Mutating a nanobody against the SIDD carrier domain

The surface this nanobody covers is a patch of helix and neighbouring loop on the carrier domain of SIDD, a nonribosomal peptide synthetase from Beauveria bassiana. The patch mixes exposed hydrophobic side chains with glycines, polar residues and an aspartate. All structures and binding effects here are predicted by computation, with no experimental measurement behind them.

Target sequence: EPETDAEKKLAHAWQLVLASSSPVYKASSFFGLGGDSLRAMKLVSAAREQGLGLTVADIFNNPTLSAMANKSTSIS

Starting nanobody: QVQLQESGGGLVQAGGSLRLSCAASGNTFSKLIMGWYRQAPGKEREFVAAIDSGGIPIYADSVKGRFTISRDNAKNTVYLQMNSLKPEDTAVYYCASLNLGYWGQGTQVTVSS

Computed backbone of the complex, before any changes:
């Protein structure tokens, strides 16, 4: 399950973008849960609304929740 | 199962062009999200470009405007057209299926100055 603030915020953003009721776990893959190129671009915006900075490259390099959260930056 | 085979790598002078191909085995290619990644010596593998099943491309900032990803579902092949090559583009380029997690063996691209 998500543990850090970044992981919890990012899991929320994933659920919004994926329109999914499925739980998001640390090892869950964005693309394995139905993410695609358009949803990855939308995730950048959704994460920013949660206070997390990500690039599209971050998502493609780090597709699991835990790895993606680790690469995200906190923005105010 | 999907097997991926890259081709088209080689040695090219800066400013030149190469076109990489990745042939996929199997009959689900049209549903796959296909991508290109690269790894330079001593560096982590990095994202270059991806194209989803609907043909929507995504590029890393470092290659936007120079590289073009495309796909041909009839031939089960994804392409990476690389123009205006720079020495920093030197790497082993890997083809990948992002939604299944399969990787090719890589093709070397070397850009001399």

Residues are numbered sequentially along each chain, not by an antibody scheme. The binder meets the target through its three variable loops, CDR1 to CDR3, and through its framework, where Y37 and F47 reach target F60 and F47 also reaches target N61. Each trial mutates the baseline, meaning the best design so far, and is compared with it.

Trial 1. I33P and L98M alter CDR1, where the isoleucine rests against target D36, and CDR3, where the leucine touches target F31 and F60. The variant is predicted to bind more weakly. It has no dependable placement on the target, so its contacts cannot be read. Proline may distort CDR1, or methionine may be too flexible for its site.

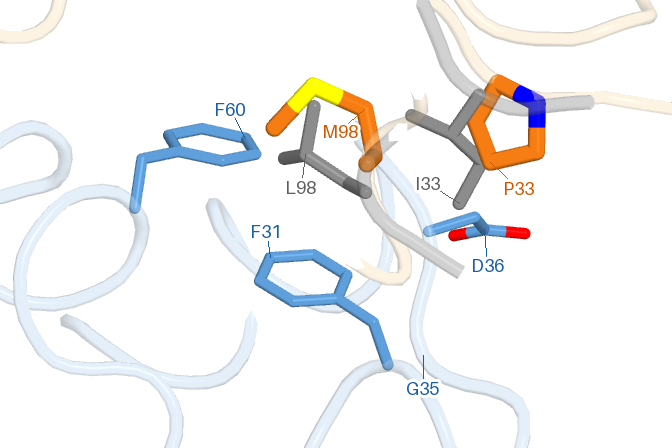
L98M and I33P near target F31, D36 and F60, with old side chains gray, new ones orange and target residues blue. Each close-up shows one of several predicted models, with close polar atoms joined by dashes; a bond that most other predictions lack is treated as absent in the text.

Trial 2. D52H and I58N both fall in CDR2. The aspartate touches target S37 and lies near the like-charged target D36, while the isoleucine packs against target S37, M41, V56 and F60. The modelled interface deteriorates, and no reliable pose emerges. Putting a polar amide into that largely hydrophobic cluster could outweigh any relief from removing the charge.

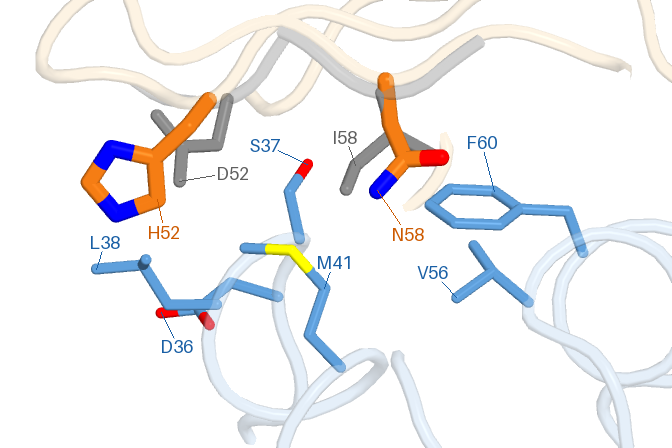
I58N and D52H beside target D36, S37, M41, V56 and F60.

Trial 3. I56V shortens a CDR2 side chain lying on target S37 and L38, and L98Y replaces the leucine against target F31 and F60. Predicted binding is weaker, with the binder's position left uncertain. An aromatic ring might seem a natural partner for phenylalanines, but it needs room, and valine offers less reach than isoleucine. Either could be responsible.

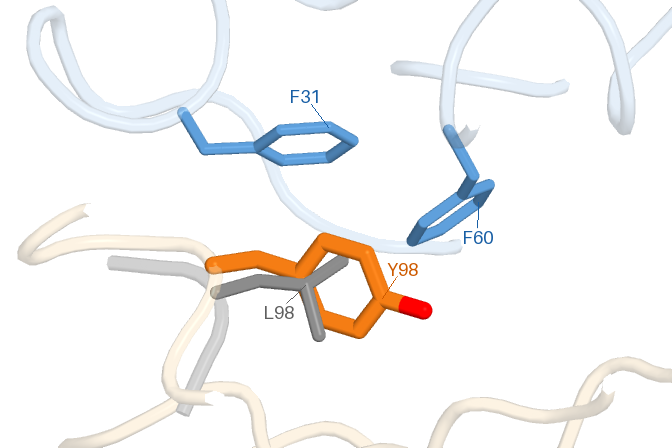
L98Y with target F31 and F60.

Trial 4. I33R puts a positive charge where isoleucine touches target D36, and I58H changes the residue against target S37, M41, V56 and F60. This pair is predicted to bind more weakly. Without a trustworthy pose, there is no evidence of a salt bridge to D36. Histidine's polar ring may also be a poor substitute for aliphatic packing.

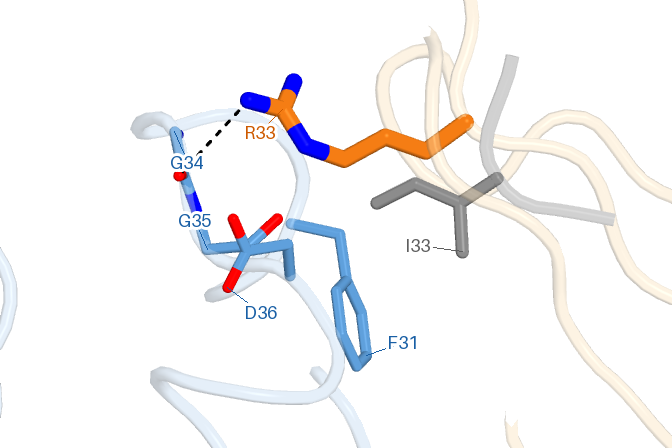
I33R near target F31, G35 and D36.

Trial 5. D52Y and L98W bring in large aromatics, replacing the aspartate beside target D36 and S37 and the leucine on target F31 and F60. The modelled interface deteriorates, and the complex no longer takes a convincing arrangement. Crowding at either site is a plausible cause.

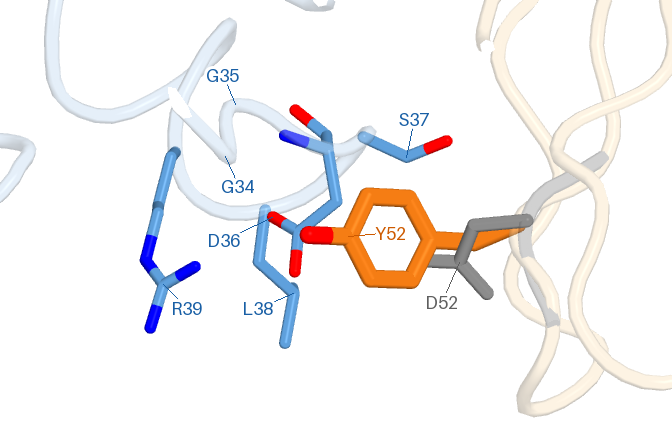
D52Y, laid onto the earlier design's pose, near target D36, S37 and L38.

Trial 6. L98P and N99Q change adjacent CDR3 residues: the leucine packs against target F31 and F60, and the asparagine only grazes F31. The variant is predicted to bind more tightly and becomes the baseline. P98 keeps the leucine's partners, Q99 still just brushes F31, and binder I33 now reaches F31 too. Proline may steady the loop while supplying a compact nonpolar surface, though its effect cannot be separated from that of Q99.

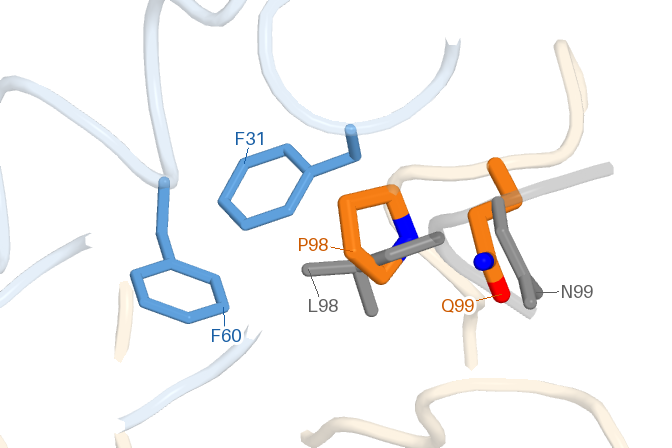
L98P and N99Q with target F31 and F60.

Trial 7. I33V trims the side chain touching target F31 and D36, while P98R replaces the proline on target F31 and F60. Weaker binding is predicted. V33 keeps D36 but loses F31. R98 packs on target F31 and P63 and hydrogen-bonds to the backbone of F60, but no longer packs against that residue. The new bond apparently does not repay the lost packing.

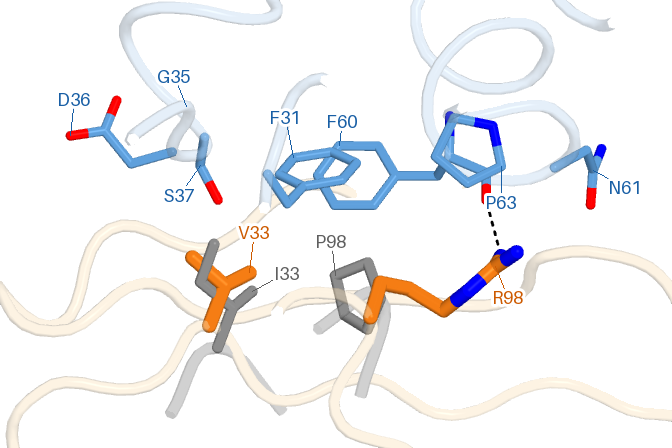
P98R and I33V among target F31, D36, F60 and P63.

Trial 8. I33R and D52Y are combined, replacing the isoleucine on target F31 and D36 and the aspartate near target D36 and S37. The modelled interface deteriorates sharply, leaving no credible pose. Both new side chains are large and sit by the same stretch of target, so they may be hard to accommodate, however favorable the change in charge looks.

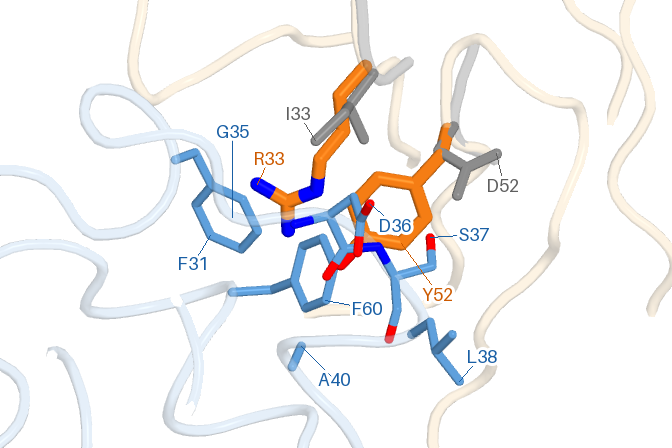
I33R and D52Y, laid onto the earlier design's pose, around target F31, D36 and S37.

Trial 9. D52N neutralizes the aspartate near target D36 and S37, and I58V removes a carbon from the side chain against target S37, M41, V56 and F60. The modelled interface improves, and both mutations join the baseline. N52 hydrogen-bonds to D36 and S37, and V58 keeps the isoleucine's partners. Binder I56 also packs on target L38 in this model. Swapping repulsion for hydrogen bonds at almost constant size is a likely explanation, although the valine may contribute.

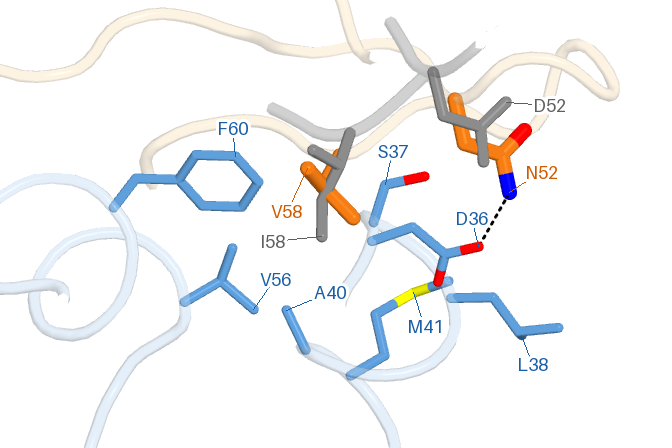
I58V and D52N with target D36, S37, M41, V56 and F60.

Trial 10. I56M changes a residue that packs on target L38 and makes a backbone hydrogen bond with target S37. V58T adds a hydroxyl in place of a methyl facing target S37, M41, V56 and F60. The design is predicted to bind far more weakly and cannot be placed with confidence. Burying a hydroxyl could be costly, as could losing isoleucine's branched shape.

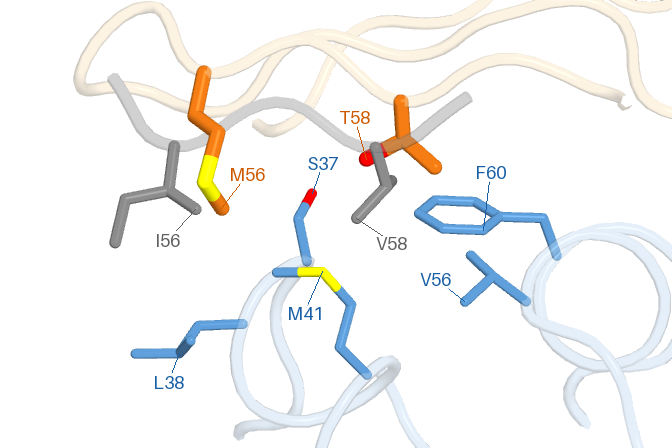
V58T and I56M beside target S37, L38, M41, V56 and F60.

Trial 11. A50K replaces a small CDR2 residue touching target F60, and V58L reshapes the contact with target S37, M41, V56 and F60. Predicted binding weakens greatly, and no dependable pose remains. A long, charged lysine probably fits badly against F60. Leucine stays hydrophobic but branches farther from the backbone, which may also matter.

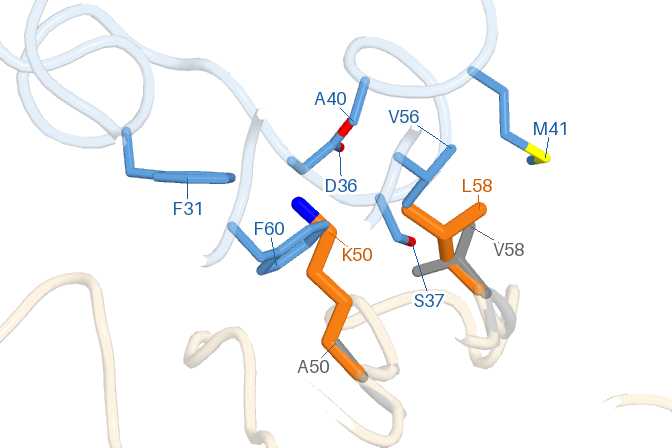
V58L and A50K, laid onto the earlier design's pose, near target S37, M41, V56 and F60.

Trial 12. I33Y puts a ring where isoleucine touches target F31 and D36, and N52D replaces the asparagine hydrogen-bonded to target D36 and S37. The modelled interface deteriorates severely, with no reliable placement. Aspartate presumably restores the repulsion, but earlier baselines held a pose with it, so the tyrosine's bulk may share the blame.

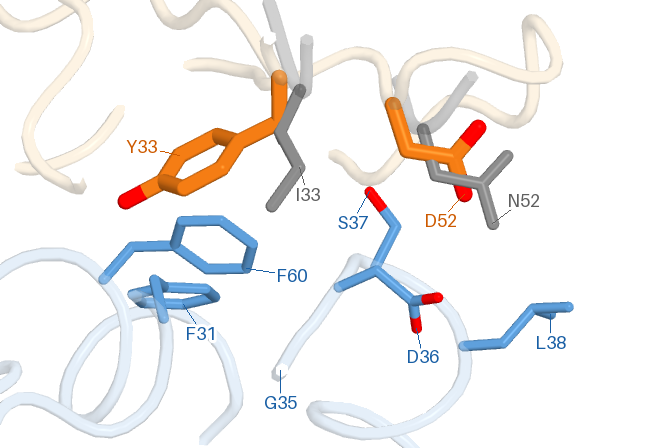
N52D and I33Y near target F31, D36 and S37.

Trial 13. V58T is made alone, at the valine packed against target S37, M41, V56 and F60. The binder is predicted to bind much more weakly, and its pose becomes uncertain. Threonine and valine are nearly the same shape, so polarity is the likely problem. This mutation could account for trial 10 by itself, which leaves the effect of I56M unknown.

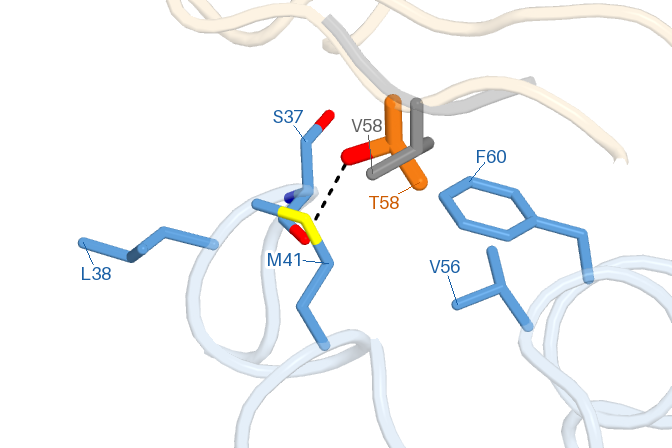
V58T facing target S37, M41, V56 and F60.

Trial 14. I33R, at the isoleucine touching target F31 and D36, is paired with P98A, at the proline on target F31 and F60. Far weaker binding is predicted, without a convincing pose. Arginine at 33 has now fared poorly with three different partners, which casts suspicion on it, though alanine also gives up proline's rigidity and some of its surface.

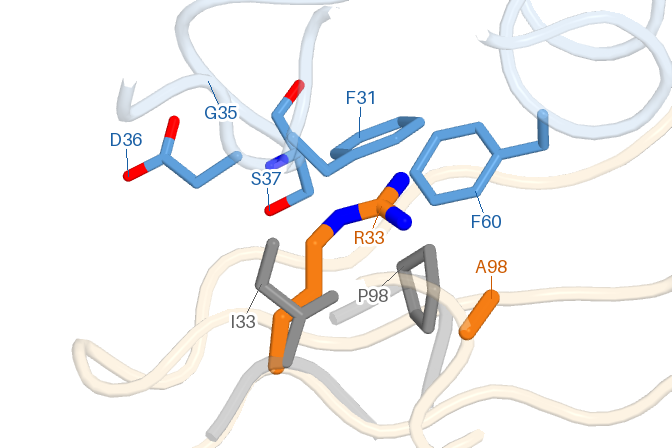
I33R and P98A, laid onto the earlier design's pose, near target F31, D36 and F60.

Trial 15. I33M alone replaces the branched side chain on target F31 and D36 with a longer, unbranched one. The modelled interface improves markedly, making this the baseline. M33 keeps those partners and extends to target S37 and F60. Binder Y37 gains packing on F60 and binder Q99 hydrogen-bonds to the backbone of target G35, while binder P98 loses touch with F60. Methionine seems to fill space that isoleucine cannot reach, without arginine's charge or tyrosine's width.

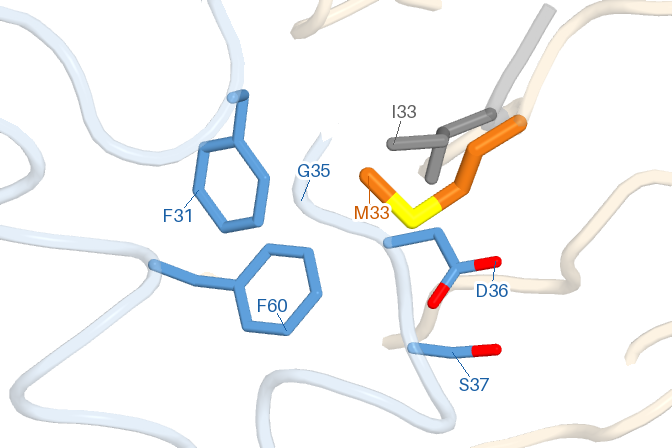
I33M among target F31, D36, S37 and F60.

Trial 16. A50G removes the methyl touching target F60, and I56T changes the residue that packs on target L38 and forms a backbone hydrogen bond with target S37. The variant is predicted to bind more weakly. G50 makes no lasting contact, and T56 keeps the backbone bond but loses L38. Each gives up nonpolar packing, which probably explains the decline.

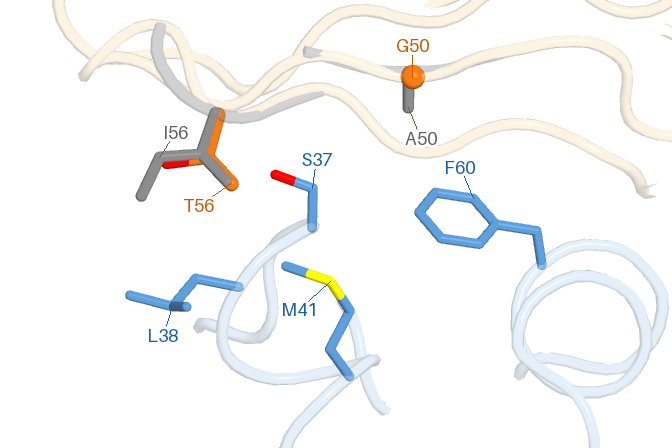
I56T and A50G with target S37, L38 and F60.

The best design overall comes from trial 15 and carries I33M, D52N, I58V, L98P and N99Q. Its interface is confidently modelled, and it is predicted to bind far more tightly than the start.

Final nanobody: QVQLQESGGGLVQAGGSLRLSCAASGNTFSKLMMGWYRQAPGKEREFVAAINSGGIPVYADSVKGRFTISRDNAKNTVYLQMNSLKPEDTAVYYCASPQLGYWGQGTQVTVSS

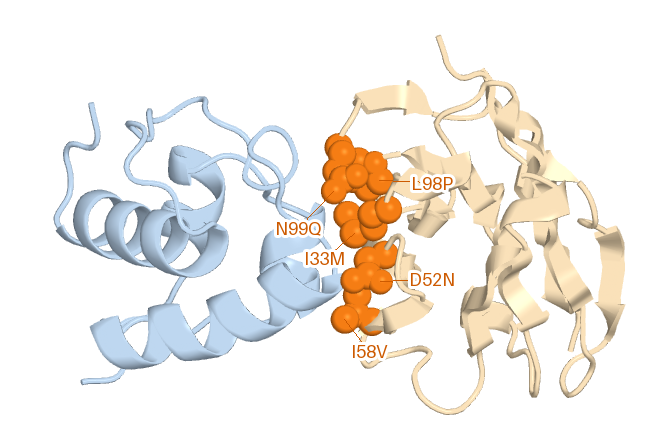
The whole final complex, with the target pale blue, the binder pale orange and side chains that differ from the start as orange spheres.

Against this target, the predictions favor close nonpolar packing around target F60, supplied by binder M33, A50 and V58 and the unmutated framework aromatics Y37 and F47. The clearest lessons come from single mutations: position 33 benefits from a long, flexible, uncharged side chain spanning target F31 to F60, and position 58 needs a hydrophobic one, with valine favored over threonine. Paired mutations point more tentatively to a small neutral hydrogen-bonding residue at binder 52 for target D36 and S37, isoleucine at binder 56 for target L38, and binder P98 with Q99 beside target F31 and G35. The models argue against polar groups at 58, a negative charge facing target D36, bulky rings or long charged side chains at 33, 50, 52 or 98, and trimming away the packing at 33, 50 or 56.